# An antibody Fv against an anti-sigma factor antagonist

The target is an anti-sigma factor antagonist from Micromonosporaceae, or possibly one domain of that protein.

Target sequence: MTSINGRWSHRICRDGATATVALSGELDMTADPALTALLTAELDHPGTEEVRADLHAVTFIDSWTISTLVRTYRAAHAGGRRFVVTQPHGHVRRVLDVAGVLATLTAPPA

The site is largely helical. One stretch of the target carries S63, W64, S67, V70, R71, Y73 and R74, and another carries H91, R94, V95, V98 and A99. Neighbouring loops add D28, F60, D62 and G100.

Starting Fv: VH: EVQLVQSGAEVKKPGASVKVSCKASGYTFLDFAIHWVRQAPGQGLEWMGRIMIFLAFTNYAQKFQGRVTMTRDTSISTAYMELSRLRSDDTAVYYCARDMLNYWGQGTLVTVSS VL: QSVLTQPPSVSEAPRQRVTISCSGSSSNGGDLLFHWYQQLPGKAPKLLIYYNNRRPAGVSDRFSGSKSGTSASLAISGLQSEDEADYYCAASPYGLIPLVFGGGTKLTVL

Residues are numbered sequentially along each chain, without an antibody numbering scheme. All structures and binding effects here are predicted by computation, and none is measured in a laboratory. Each mutant is built on, and compared with, the best design so far.

## The heavy chain along the S67–R74 helix

Heavy-chain F54L is expected to hurt. In CDR-H2, the phenylalanine lies against target V70, Y73 and R74. Leucine keeps V70 and R74 but loses Y73, suggesting that the ring's reach matters.

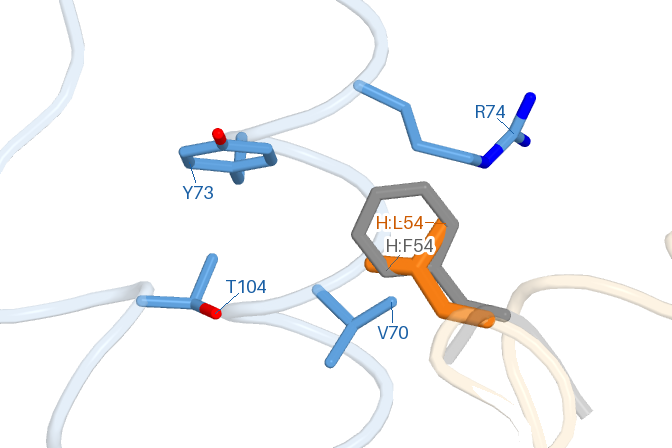
Heavy-chain F54L beside target V70, Y73 and R74, with the old side chain gray, the new one orange and target residues blue. These views use one predicted model apiece and draw its polar contacts as dashes; the discussion ignores those that don't recur across predictions.

The CDR-H1 replacement heavy-chain F32S is also expected to hurt. Phenylalanine covers target W64 and S67, whereas serine only grazes S67. Heavy-chain R98 picks up contact with W64, apparently without making up for the ring.

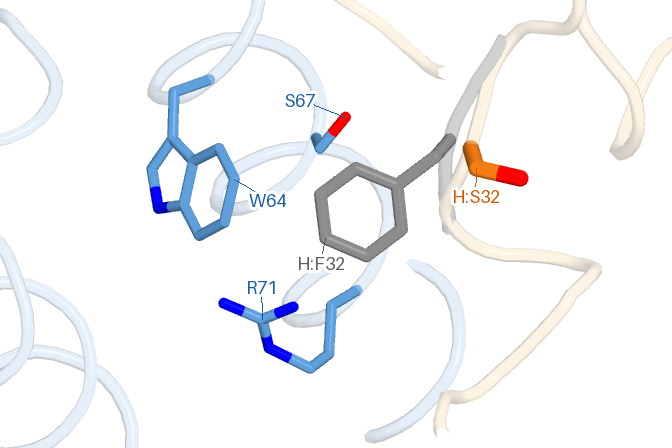
Heavy-chain F32S with target W64, S67 and R71.

Next door, heavy-chain D31L is expected to hurt badly. The aspartate forms salt bridges with target R71 and R74, and its backbone hydrogen-bonds to S67. The mutant cannot be placed reliably on the target, plausibly because leucine offers the arginines no opposite charge.

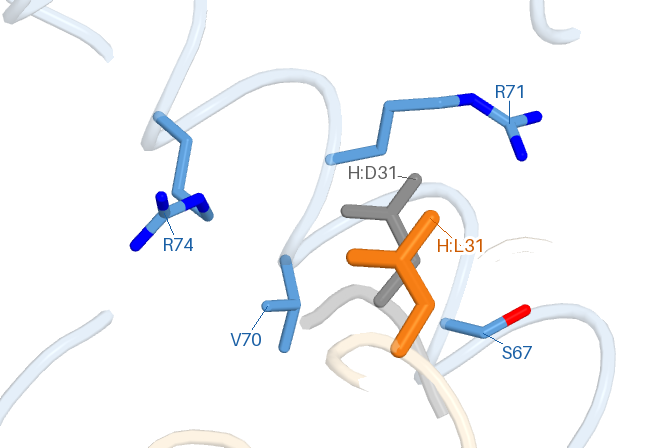
Heavy-chain D31L with target S67, V70, R71 and R74.

Combining heavy-chain F32R and L55I with light-chain L33Y is expected to hurt severely. The original residues meet target W64 and S67, rest against V101, and skim F60 and H91, respectively. No dependable complex emerges. An arginine near target R71 could be repelled, but the replacements cannot be judged separately.

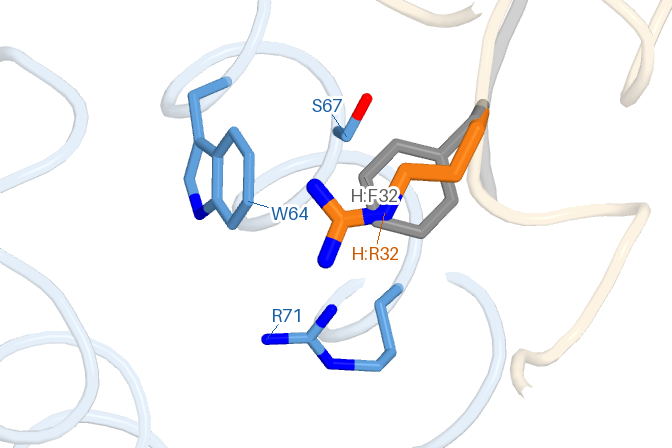
Heavy-chain F32R with target W64, S67 and R71.

## The CDR3 loops and CDR-H2

With heavy-chain F54P and D99R plus light-chain Y94L, the changes are expected to hurt greatly. They remove the ring beside target Y73, the aspartate that hydrogen-bonds to S67, and the tyrosine lying across R94, V95 and V98. The binding geometry becomes uncertain, and no single cause can be assigned.

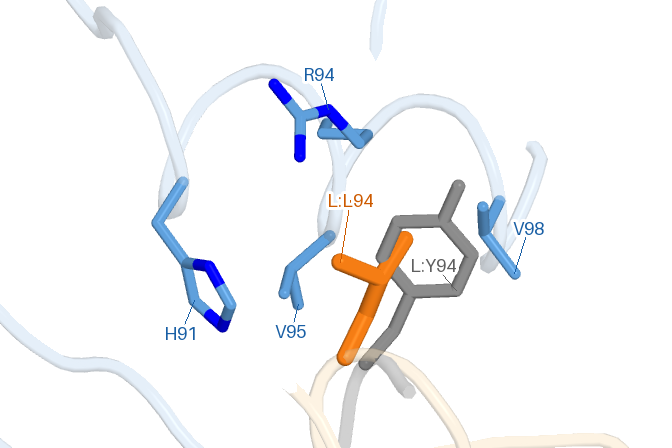
Light-chain Y94L with target H91, R94, V95 and V98.

Heavy-chain F57H with light-chain P93E and Y94L is expected to help. The histidine keeps target G100 but gives up A99, the glutamate brushes H91 as proline does, and the leucine holds R94 and V98 without V95. Elsewhere, heavy-chain D99 gains target S63 and light-chain R54 gains D28, while heavy-chain F32 loses W64 and light-chain L96 loses S63. These exchanges do not clearly explain the gain, though they show that Y94L can be accommodated. All three replacements are carried forward.

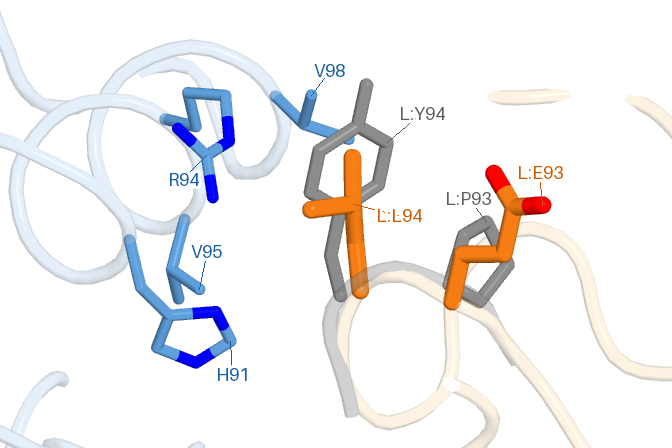
Light-chain Y94L and P93E with target H91, R94, V95 and V98.

Heavy-chain H57F together with M100P is expected to make little difference. The restored phenylalanine regains target A99, while proline in CDR-H3 only skims M29 and S63, which methionine contacts more fully. The effects may cancel or both be small. Neither replacement is kept.

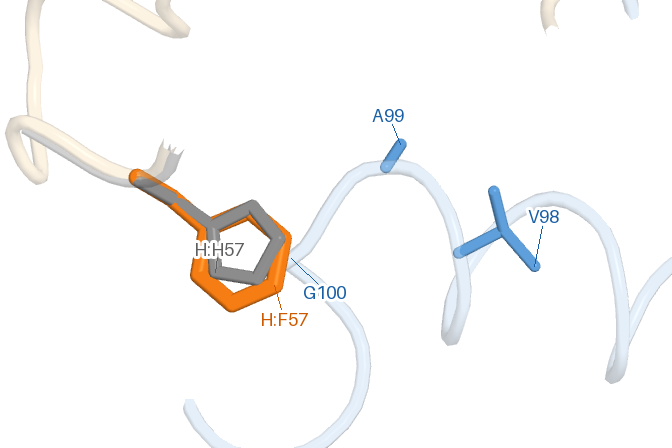
Heavy-chain H57F with target V98, A99 and G100.

## Polar heavy-chain contacts

Heavy-chain D31Y is expected to hurt badly. Tyrosine preserves the backbone hydrogen bond to target S67 and lies against V70, R71 and R74, but the salt bridge to R74 disappears. Taken with D31L, this suggests that added bulk cannot substitute for negative charge here.

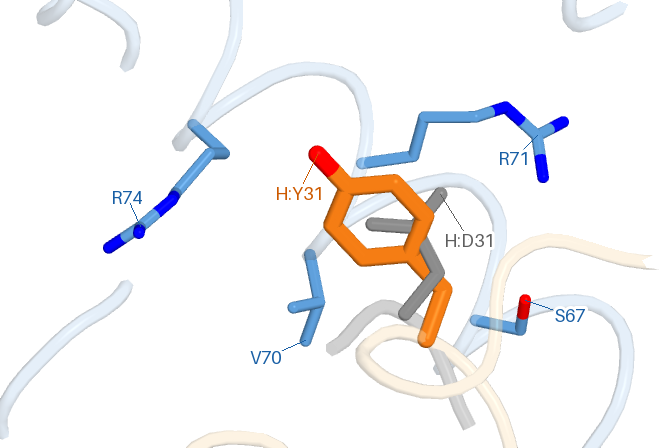
Heavy-chain D31Y with target S67, V70, R71 and R74.

A mutant carrying heavy-chain R50Y and D99S and light-chain P56N is expected to hurt considerably. Tyrosine retains the arginine's hydrogen bond to the target A99 backbone and adds one to the V98 backbone, but no longer rests against A99. Serine touches target S63 more lightly than aspartate, and asparagine loses proline's faint contact with M29. Removing the heavy-chain charges may contribute, but the contacts leave the size of the loss unexplained.

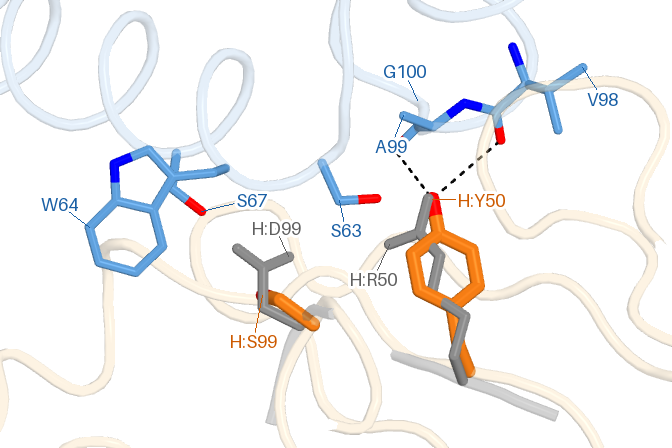
Heavy-chain R50Y and D99S with target S63, W64, S67, V98, A99 and G100.

## The light chain, from target V98 to the N-terminus

On its own, light-chain P98I is expected to help. This CDR-L3 proline has no lasting target contact, while isoleucine reaches the nonpolar target V98. Hydrogen bonds also appear from light-chain Y51 to target D62 and between the backbones of light-chain G95 and target S63, although heavy-chain R50 lets go of A99. The gain may reflect both added hydrophobic contact and a resettled loop. The replacement is carried forward.

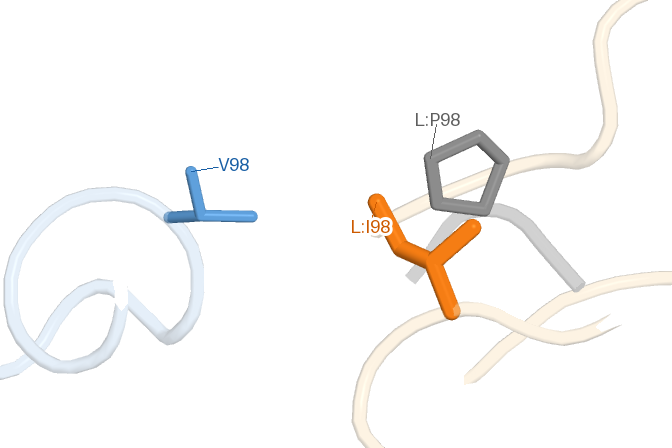
Light-chain P98I with target V98.

The light-chain pair Y50R and L94Y is expected to help as well. The returning tyrosine spans target R94, V95 and V98, as leucine now does, and extends to H91. The framework arginine largely gives up tyrosine's contact with target M29. Meanwhile, light-chain L33 meets target I4, and light-chain N52 and R54 hydrogen-bond to the backbones of T2 and I4. R54 also no longer sits near the like-charged target R7. Either replacement could be responsible, and both are kept.

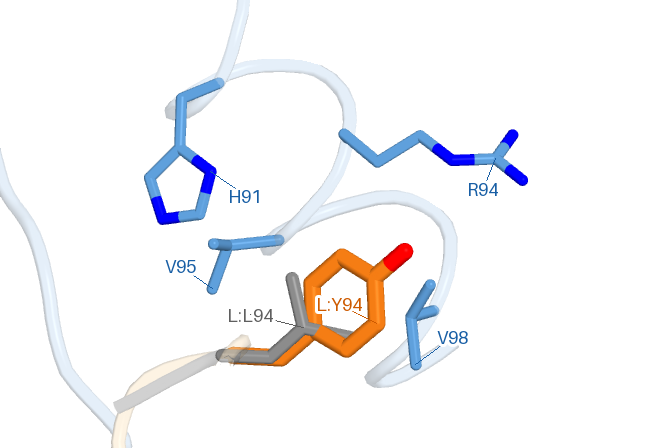
Light-chain L94Y with target H91, R94, V95 and V98.

Shortening light-chain I98 to valine, I98V, is expected to be neutral. Contact with target V98 becomes marginal, hinting that the benefit of P98I owes something to removing proline. Isoleucine stays.

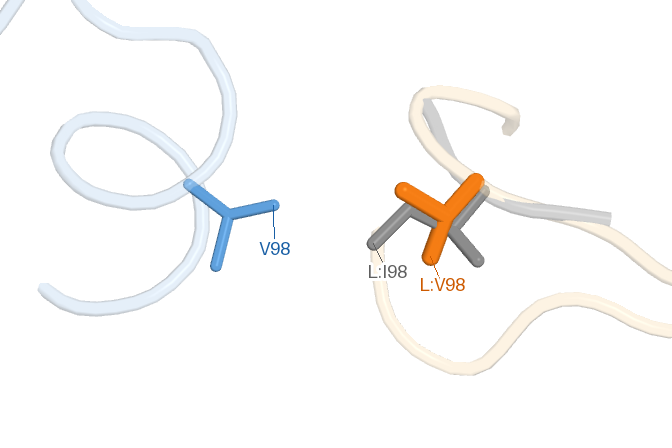
Light-chain I98V with target V98.

For light-chain N53G, no real change is expected. The CDR-L2 asparagine only brushes target S3, so glycine probably has little to lose. It is not adopted.

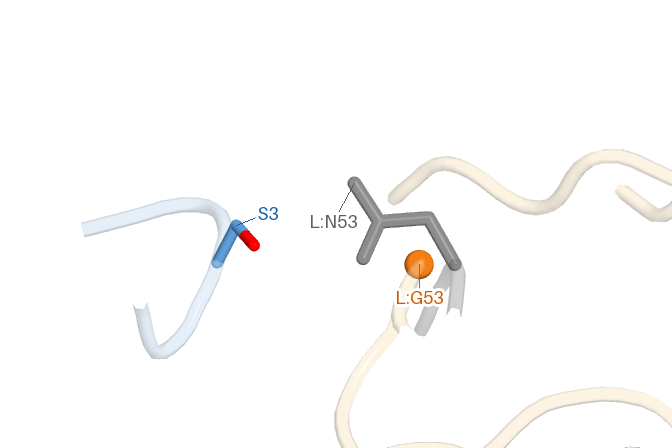
Light-chain N53G with target S3.

## Around the rim of the site

Heavy-chain L30P is expected neither to help nor to hurt. Proline lies against target R74 just as leucine does, so a compact nonpolar side chain seems sufficient. Leucine remains.

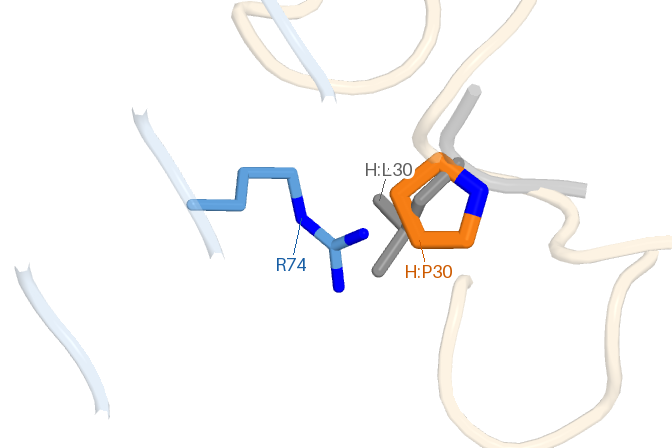
Heavy-chain L30P with target R74.

Light-chain R54Y is expected to leave binding much the same. Arginine's salt bridge to target D28 and hydrogen bond to the I4 backbone give way to a glancing contact with M29. Those polar links may be worth little net of competition from water. Arginine is retained.

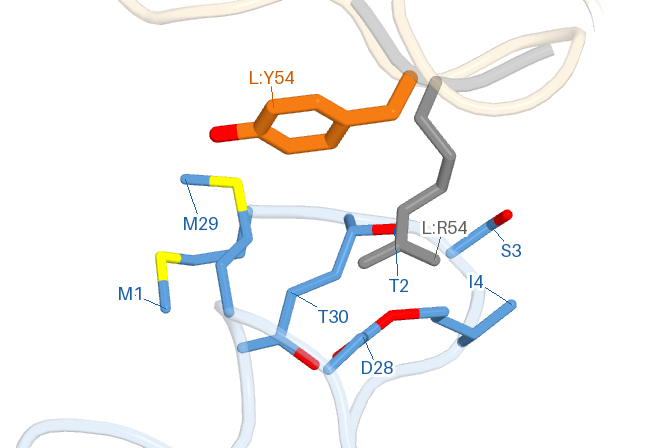
Light-chain R54Y with target residues M1 to I4 and D28 to T30.

Little effect is expected from heavy-chain L55W. Tryptophan keeps leucine's contacts with target V101 and T104 and adds V70, Y73 and L105, but heavy-chain M52 loses V101. The larger ring may partly displace its neighbour's contribution, and it is not carried forward.

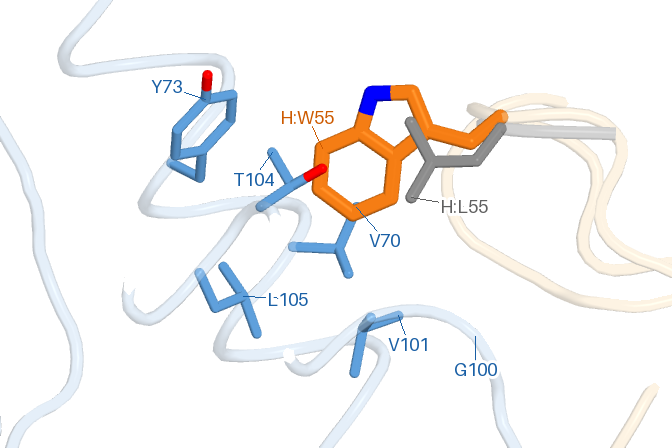
Heavy-chain L55W with target V70, Y73, G100, V101, T104 and L105.

## Positions across both chains

Heavy-chain F32S with light-chain Y51M and Y94D is expected to hurt severely. Serine again loses target W64. Methionine stays against F60 and D62 but lacks tyrosine's hydroxyl to bond with D62, and aspartate keeps only V95 of the H91–V98 patch. F32S is unfavorable alone, and the other lost rings probably add to the cost, in unknown shares.

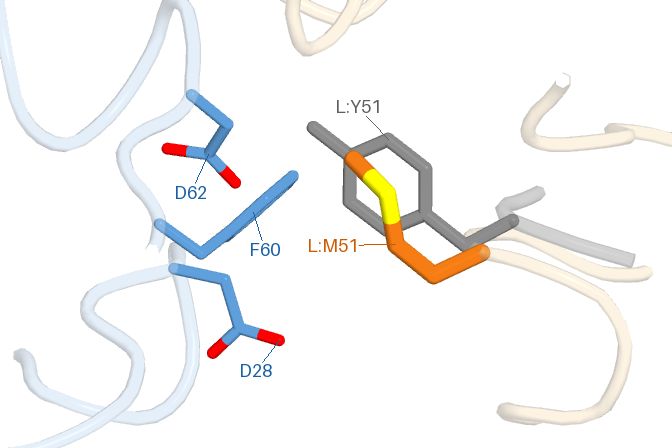
Light-chain Y51M with target D28, F60 and D62.

Heavy-chain L30D and N59V with light-chain L33T are expected to hurt. The new aspartate forms a salt bridge with target R74, but heavy-chain D31 loses its bridge to R71. Valine trades asparagine's hydrogen bond to the target V98 backbone for nonpolar contact, and threonine no longer reaches I4 or F60. The losses appear to outweigh the new bridge, though no replacement is isolated.

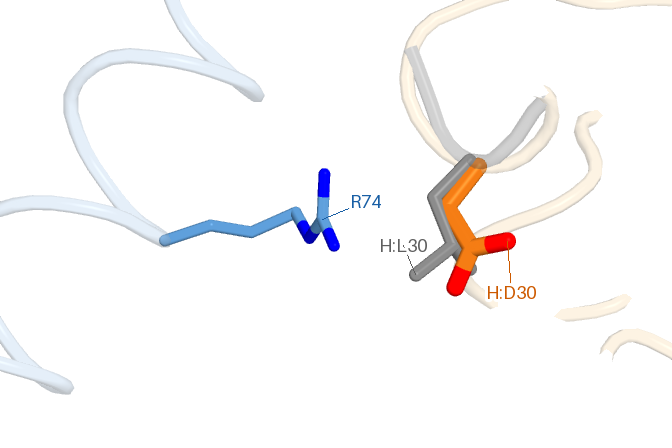
Heavy-chain L30D with target R74.

## What the target asks of a binder

The best design overall is the mutant that introduces light-chain Y50R and L94Y. It differs from the start by heavy-chain F57H and light-chain Y50R, P93E and P98I. It is predicted to bind far better than the start, with a confidently modelled interface.

Final Fv: VH: EVQLVQSGAEVKKPGASVKVSCKASGYTFLDFAIHWVRQAPGQGLEWMGRIMIFLAHTNYAQKFQGRVTMTRDTSISTAYMELSRLRSDDTAVYYCARDMLNYWGQGTLVTVSS VL: QSVLTQPPSVSEAPRQRVTISCSGSSSNGGDLLFHWYQQLPGKAPKLLIRYNNRRPAGVSDRFSGSKSGTSASLAISGLQSEDEADYYCAASEYGLIILVFGGGTKLTVL

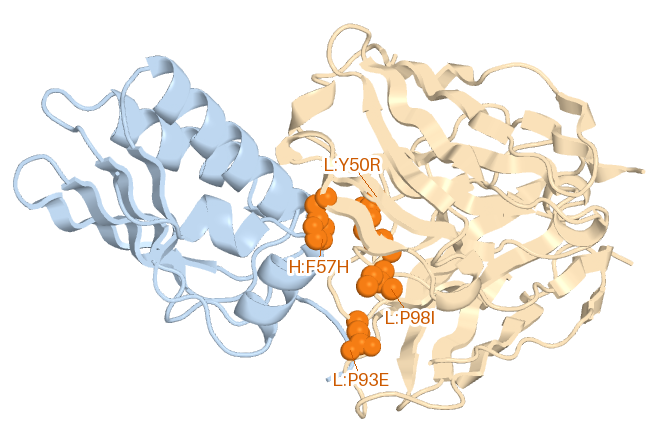
The final complex, with the target pale blue, the binder pale orange and side chains that differ from the start as orange spheres.

The predictions most clearly favor aspartate at heavy-chain 31, facing target R71 and R74, and phenylalanine at heavy-chain 32 and 54, against W64 and Y73. In CDR-L3 they favor isoleucine or valine over proline at position 98, beside target V98.

With support only from combined replacements, they also favor light-chain Y94 across target H91–V98, light-chain Y51 at D62, and light-chain L33 at I4 and F60. The same caveat applies to keeping heavy-chain R50 and D99 near target S63, and heavy-chain N59 at the V98 backbone.

Heavy-chain 30 and 55 and light-chain 53 and 54 each tolerate the single replacement tried, without gain. The predictions argue against putting an uncharged hydrophobic residue at heavy-chain 31, shrinking the rings at heavy-chain 32 and 54, or assuming that a larger side chain helps simply because it touches more of the target.